Mutations at the interface of a nanobody with a bacterial cytidylyltransferase

The surface covered by the binder is formed mainly by helices and loops of 2-C-methyl-D-erythritol 4-phosphate cytidylyltransferase from Verrucomicrobiota. It presents a phenylalanine, a tyrosine, a leucine and a proline, together with several lysines and acidic residues. The binder is a nanobody (VHH) of 113 residues, numbered sequentially and not by an antibody scheme. All structures and binding outcomes here are computational predictions, and none comes from an experiment.

Target sequence: MKTTAILLCAGSGNRMRGRVSDKILAEVQGRPVFAYSLEAFKATRKIHHYVVVYRDEPQREMLEEIFGGISKKPVSWVRGGEERQISVLNALEGTPEDTDTVLIHDCARPLVTVGALKSVLKAAEEDKSAVLAHRVVDTIKEVLDIHQIRQAKLTNLERSKLWAMETPQGFSFKLILGAYRKLLEENIQVTDDTAAVIHFDYPVTVVENFSPNPKITLPEDLALIEFLLEQRKAQTSQ

Starting binder sequence: DVQLQASGGGSVQAGGSLRLSCVASQNISNFDVVGWYRQVPGSQRERVALILEDVINYAGSVEGRFTISRDNAKNSIYLQMNNLKPEDSAVYYCRARGSGDYWGQGTQVTVSS

The predicted pose of the binder on its target:
């Protein structure tokens, strides 16, 4: 089984707007955010090839330096697109053809655990489509008209059926590449990789994550990541 | 438009085998998804097996007993059903999806204990 890891680093960071120039390169406890994800993938000892999706050449140069300090595995560098969907497609097109399984991960999630990575990989090898997720804790409602939140009409949702999607997301390479190519042909937009296979009625194995795995989205999230890393160190020390 | 003709259903004792066939009026290599679904009266149609980009999925209840295959030269989709159980009794529908989403007329499978 040959596994390629697709590491998505190309997000613009628009919601960080001026407070952090690049959330993937920002340092937490003296290490770039990217390094945390890469170390977790390396620690699985299951990755044969990396595809790193970068935003621009200055970012790529810095990511290459960080990568070279952590891993000696083969790596391909792929420029991202305007949307995550295009970045993933570009990565899949640049993935070695002899790849059996891909793991697709947002590098803005530095707290992914080795255990979660291994569990998603195993599920993807067995079931061909798997996602890391957690149960929704808050009550979620659907707003009927996205442009009218004052006195809005809401739809109740059954919380026990709701799951929040995380990364990594794992797939048979042939499956996910084929799905993304067909979505492009049909001009269909998706927001995560499971939606690509779900569009074709292919099922997804949900792997429950019990560890915090937040995505860095706002500047405040860097402080949250630092706190959670300190909490993790205290637990592993005893 | 695209027509799918399902056949091969019938009655069989538990433990028996059947082979379902589905012949398409157009080249099945033009379809992104081919598969078999089944429906018990009063229930929603459920996935039994499908192929997307040569990657096969089986419902857990049939895995190891059923085998889906396709023959592009004969424009046919097959479902080999072995070790049949009474709970496999249903109408079986083939499906082909590409630019459109097409279904066969169904073929009844009845498994007696």
């Amino acid at each position: 089984m040959k596994t390629t890891a697709i590491l998505l680093c190309a997000g613009s960071g628009n919601r960080m707007r001026g407070r952090v120039s690049d959330k993937i390169l920002a340092e937490v406890q003296g290490r770039p955010v990217f390094a945390y994800s890469l170390e977790a993938f390396k620690a699985t000892r299951k990755i044969h090839h990396y595809v790193v999706v970068y935003r621009d050449e200055p970012q790529r140069e810095m990511l290459e330096e960080i990568f070279g300090g952590i891993s000696k595995k083969p790596v391909s560098w792929v420029r991202g697109g305007e949307e995550r969907q295009i970045s993933v497609l570009n990565a899949l097109e640049g993935t070695p053809e002899d790849t059996d399984t891909v793991l697709i991960h947002d590098c803005a999630r530095p707290l992914v655990t080795v255990g979660a990575l291994k569990s998603v990989l195993k599920a993807a090898e067995e079931d061909k489509s798997a996602v890391l997720a957690h149960r929704v804790v808050d009550t979620i409602k659907e707003v009927l008209d996205i442009h009218q939140i004052r006195q809005a009409k809401l739809t109740n949702l059954e919380r026990s059926k709701l799951w929040a999607m995380e990364t990594p997301q794992g797939f048979s390479f042939k499956l996910i590449l084929g799905a993304y190519r067909k979505l492009l042909e049909e001009n269909i937009q998706v927001t995560d990789d499971t939606a690509a296979v779900i569009h074709f009625d292919y099922p997804v194995t949900v792997v429950e994550n019990f560890s915090p795995n937040p995505k860095i989205t706002l500047p405040e999230d860097l402080a949250l990541i630092e706190f959670l890393l300190e909490q993790r160190k205290a637990q592993t020390s005893q | 438009d695209v027509q799918l003709q399902a056949s091969g259903g019938g009655s069989v004792q538990a433990g028996g085998s059947l082979r379902l066939s589905c012949v398409a009026s157009q080249n099945i290599s033009n379809f992104d998804v081919v598969g078999w679904y089944r429906q018990v009266p009063g229930s929603q149609r459920e996935r039994v097996a499908l192929i997307l980009e040569d990657v096969i999925n089986y419902a857990g209840s049939v895995e190891g007993r059923f085998t889906i295959s396709r023959d592009n030269a004969k424009n046919s989709i097959y479902l080999q059903m072995n070790n049949l159980k009474p709970e496999d009794s249903a109408v079986y529908y083939c499906r082909a999806r590409g630019s459109g989403d097409y279904w066969g007329q169904g073929t009844q499978v009845t498994v007696s204990s």

In the starting model, the binder's CDR2 residues L50, L52, V55 and N57 lie against target Y202, to which I56 makes a backbone hydrogen bond. Binder D32, V33, L52 and R97 meet target F200, while framework Y37 and R47 reach target D201 and P203. Salt bridges join binder D32 and E53 to target K182, D54 to K174, R95 to D201 and R97 to E186. Each variant is made from, and compared with, the best design so far, called the reference.

(1) N57E with R97Q is predicted to weaken binding to the target greatly. In the reference, binder N57 rests on target Y202 and P203, while R97 pairs with E186, hydrogen-bonds to H199 and lies against F200. The variant cannot be placed reliably, so its contacts are unknown. Glutamine cannot form a salt bridge, which may contribute, but the mutations are not separated and both are discarded.

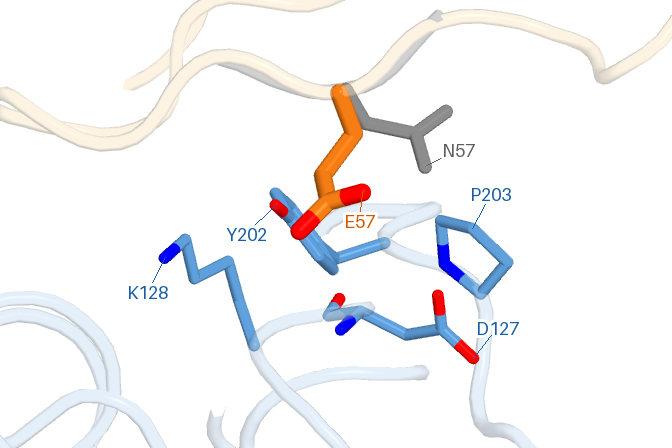
N57E, with the variant laid onto the earlier design's pose near target D127, K128, Y202 and P203, showing the old side chain in gray, the new in orange and target residues in blue. Throughout, dashed lines are the polar contacts of just the one model drawn; a bond that most other predictions lack is treated as absent in the text.

(2) Bearing L50F, the binder is expected to bind the target far less strongly. Binder L50 sits against target Y202, and the phenylalanine variant yields no dependable arrangement of the complex. A plausible inference is that the space beside the tyrosine accepts a leucine but not a larger, rigid ring. Leucine is retained.

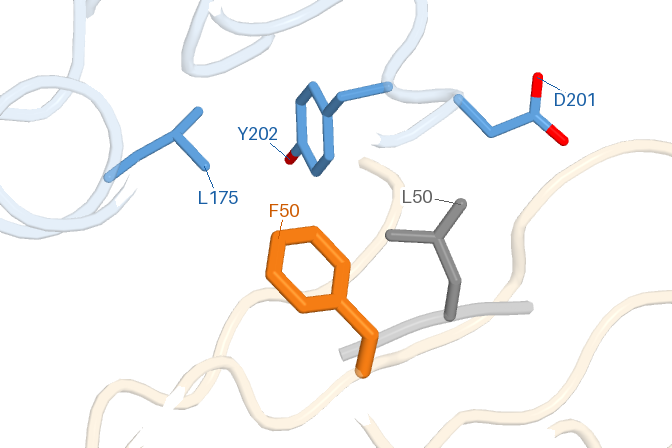
L50F with target L175, D201 and Y202.

(3) The modelled interaction of the N57Q and R97L variant loses strength against the reference. Binder Q57 still covers target Y202 and P203, and L97 still meets F200, but leucine cannot supply the bonds to E186 and H199. Binder E53 also stops packing against target K182, and V55 and I56 lose their contacts with Y202. The missing polar bonds or the disturbed CDR2 could each be responsible, and the starting design remains the reference.

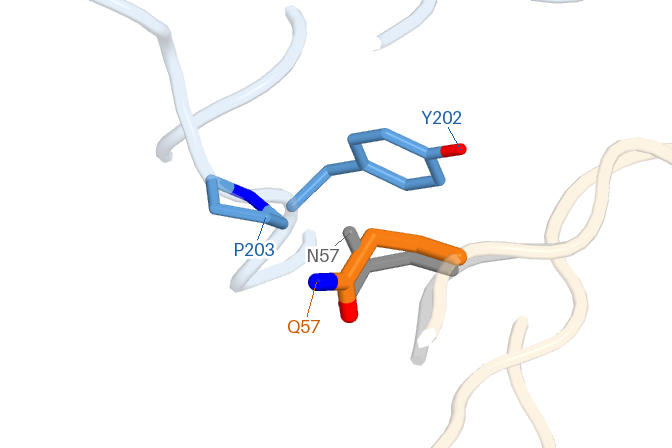
N57Q with target Y202 and P203.

(4) With D54G, the complex is predicted to be tighter than with the reference. Binder D54 forms a salt bridge with target K174, which glycine only grazes. The packing of binder E53 on target K182 and the bridge from binder R95 to target D201 also disappear, so the contacts do not explain the gain. Glycine may let CDR2 turn with less strain. This variant becomes the reference.

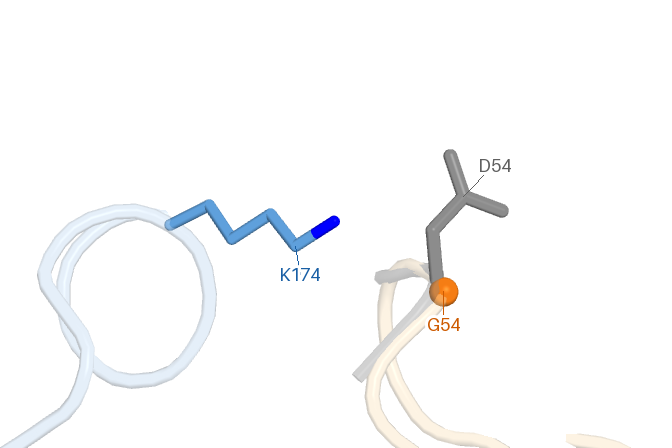
D54G with target K174.

(5) For N30R with E53A, computed affinity for the target improves. Binder position 30 makes no lasting contact as either residue. Binder E53 lies against target G178, whereas A53 only brushes K174, L175 and G178, and binder R97 gains a hydrogen bond to the backbone of target H199. A small, neutral side chain may sit more easily against this helix, although neither mutation can be credited alone. Both are carried forward.

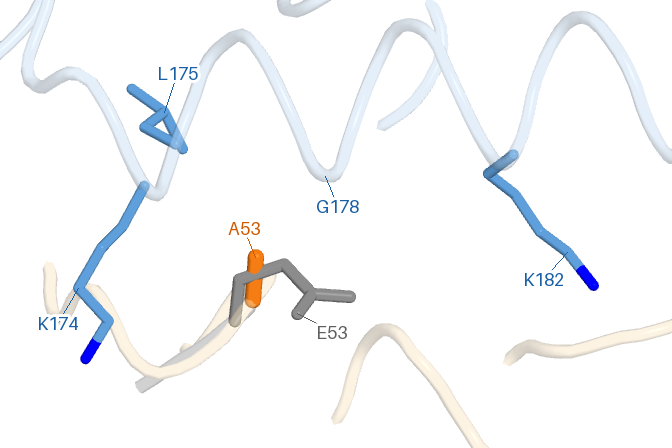
E53A with target K174, L175, G178 and K182.

(6) V33P with R95K is predicted to strengthen binding greatly. Proline keeps the valine's contact with target F200. Binder R95, which bridges to target D201 again in the model of the current reference, gives way to a lysine with no persistent contact. Binder Y37 now packs against D201, and G98 gains a backbone hydrogen bond to target K182, while the D32 salt bridge and the bond from R97 to the H199 backbone are lost. Proline may stiffen CDR1, or lysine may leave room for Y37, but their shares are unknown. Both enter the reference.

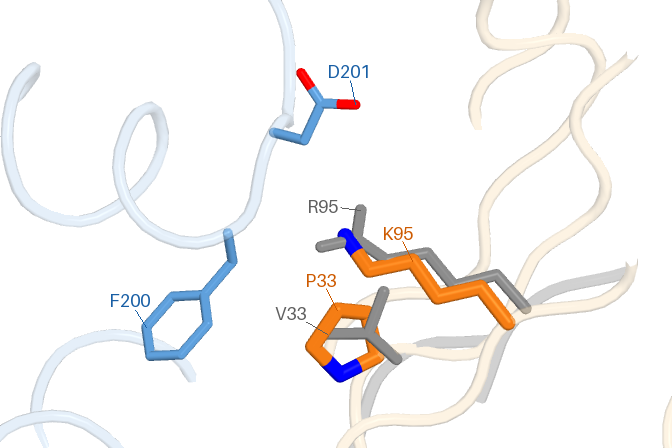
V33P and R95K with target F200 and D201.

(7) Carrying L52V and R97H, the binder is expected to bind less strongly. Binder V52 keeps target L175 and Y202 but no longer reaches F200. H97 touches and hydrogen-bonds to target E186, without the arginine's salt bridge or its contacts with H199 and F200. Binder L50 shifts from target Y202 to D201, and the G98 hydrogen bond is lost. Both shorter side chains thus withdraw from F200, a likely source of the decline, and neither is kept.

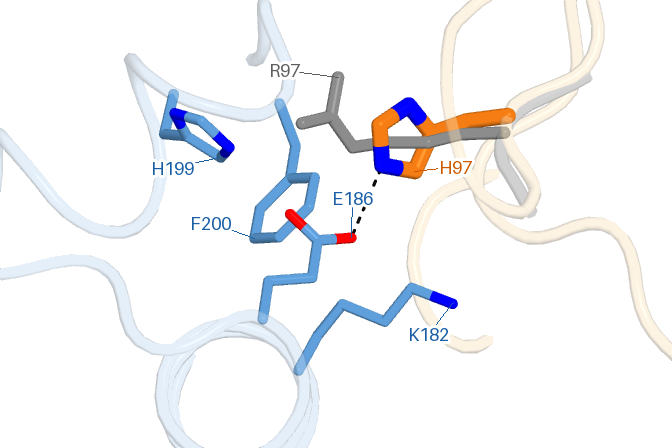
R97H with target K182, E186, H199 and F200.

(8) The computed interaction of the A53D and N57S variant loses much strength against the reference. Binder D53 packs against target G178 and forms a salt bridge with K182, as D32 now does too, while S57 stays on Y202 and P203. However, binder Y37 loses its packing on target D201, and G98 its bond to K182. The acidic residues may draw the lysine away from CDR3, though the serine could also be at fault. The pair is rejected despite its added salt bridges.

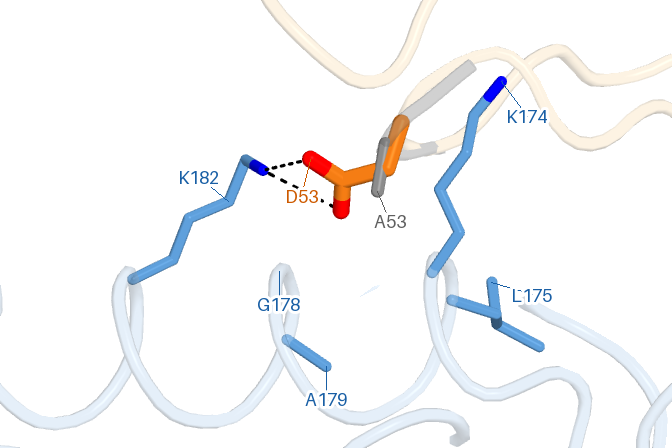
A53D with target K174, L175, G178, A179 and K182.

(9) With R30W, the modelled complex is about as tight as with the reference. Binder R30 has no stable partner on the target, and even tryptophan only skims K182. The position appears too peripheral for charge or size to matter much, and arginine stays.

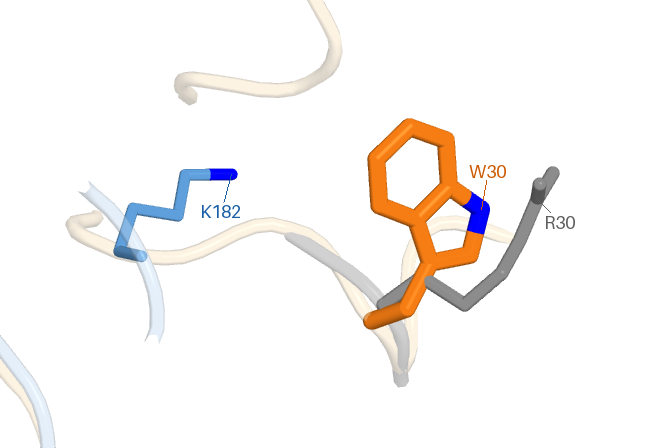
R30W with target K182.

(10) For D32S with L52Q, predicted affinity falls sharply. Binder residue 32 scarcely reaches target K182 in either form. Q52 still meets target L175 and F200 but loses Y202, and binder Y37 no longer packs against target D201. Placing a polar amide among hydrophobic side chains is probably costly, although an effect of D32S cannot be excluded. The reference is unchanged.

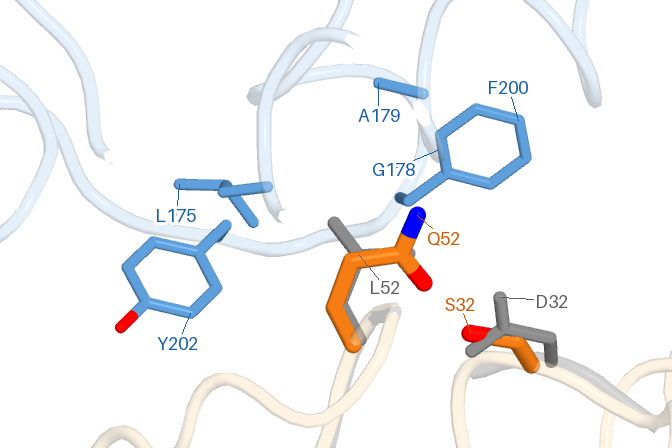
L52Q and D32S with target L175, G178, A179, F200 and Y202.

(11) V55F is predicted to weaken binding greatly. Binder V55 fits among target K128, K174, L175 and Y202. Phenylalanine keeps these neighbours and adds S172, but the backbone hydrogen bond from binder I56 to target Y202 disappears. The ring seems to push the adjacent backbone out of position, a cost that wider contact does not repay. Valine is retained.

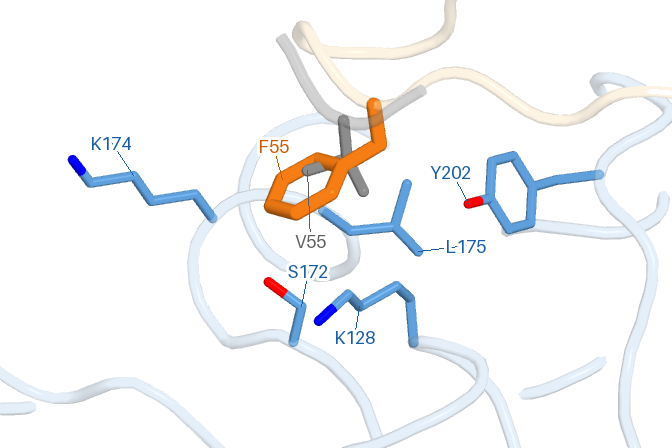
V55F with target K128, S172, K174, L175 and Y202.

(12) Bearing L50W and V55F, the binder is expected to bind far less strongly. Both original side chains lie against target Y202, and no trustworthy placement emerges once they are enlarged. The result agrees with those for L50F and V55F alone and suggests crowding around the tyrosine, although the tryptophan's own effect is not isolated. Neither mutation is kept.

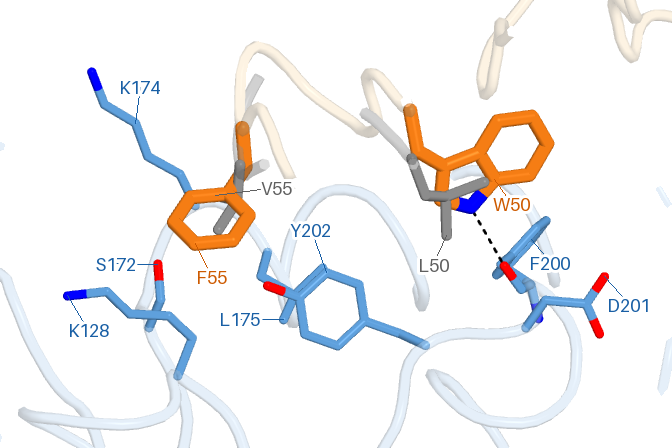
V55F and L50W with target residues including K128, L175, F200 and Y202.

(13) The predicted interaction of the V55S and N57R variant is much weaker than that of the reference. Binder V55 and N57 normally cover target Y202 and its neighbours, but the variant's position is too uncertain to assign contacts. Serine offers less nonpolar surface, and arginine adds bulk and positive charge to a region containing target K128. Either could be harmful, and both are discarded.

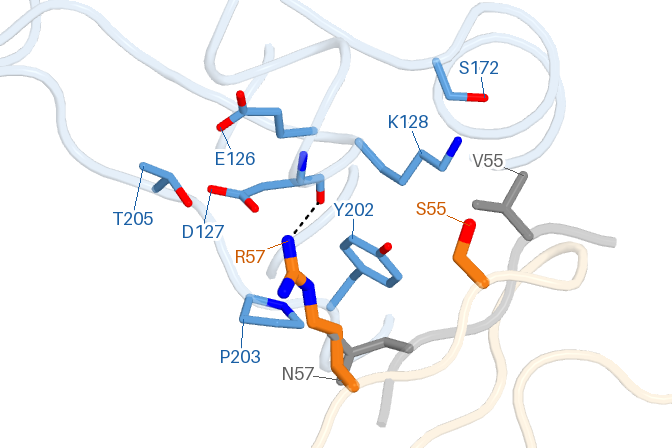
V55S and N57R with target residues including D127, K128, Y202 and P203.

(14) With R30G and I56V, the computed complex is likely no different in strength from the reference. Binder position 30 remains without a steady contact, and V56 preserves the backbone hydrogen bond to target Y202. This tolerance is reasonable for a conservative change at a residue that binds through its main chain. The reference stands.

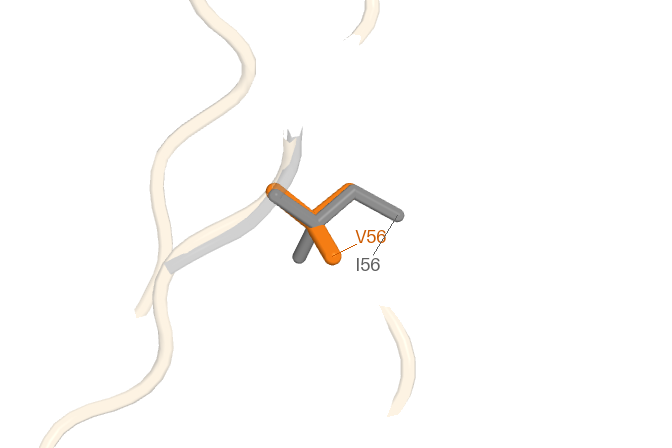
I56V, with no target residue close enough to be drawn.

(15) For G98K, predicted affinity is essentially maintained. Binder K98 makes the same backbone hydrogen bond to target K182 as glycine, and its side chain adds no contact. The mutation is not adopted.

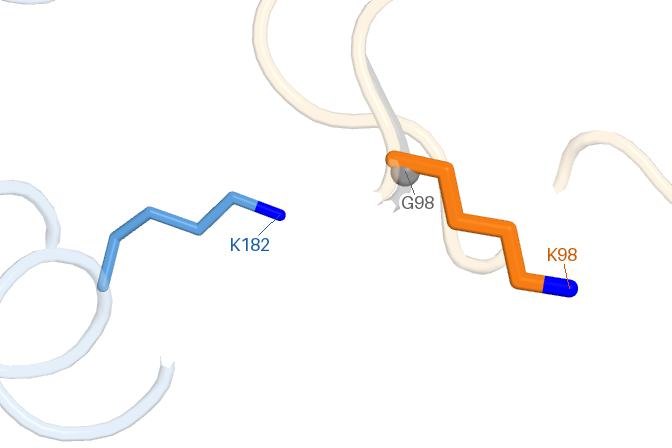
G98K with target K182.

The best design overall is variant 6, which carries N30R, V33P, E53A, D54G and R95K. Its interface is modelled with confidence, and it is predicted to bind far more strongly than the starting design.

Final binder sequence: DVQLQASGGGSVQAGGSLRLSCVASQNISRFDPVGWYRQVPGSQRERVALILAGVINYAGSVEGRFTISRDNAKNSIYLQMNNLKPEDSAVYYCKARGSGDYWGQGTQVTVSS

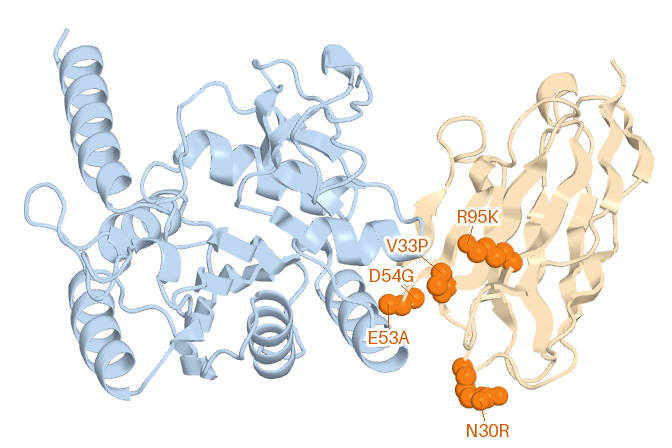
The whole final complex, with the target in pale blue, the binder in pale orange and side chains that differ from the start as orange spheres.

Against this target, the predictions favor moderately sized aliphatic side chains over L175, F200 and Y202, supplied by binder L50, L52 and V55, with P33 also on F200. Around them, binder Y37 engages target D201, R47 and N57 cover P203, and R97 spans E186, H199 and F200. Every variant replacing L52, N57 or R97 fares worse, though always with a second mutation present. Binder positions 56 and 98 contribute backbone hydrogen bonds and, like the peripheral position 30, tolerate the substitutions tried.

The predictions also favor glycine at binder position 54 and, within the pairs tested, alanine at 53 and proline at 33 with lysine at 95. They argue against aromatic rings at 50 and 55 and, less directly, against a shorter or polar residue at 52 or a polar one at 55. Acidic partners for the target's lysines bring no evident benefit, and the preferred designs give up such salt bridges while preserving the fit around target F200 and Y202.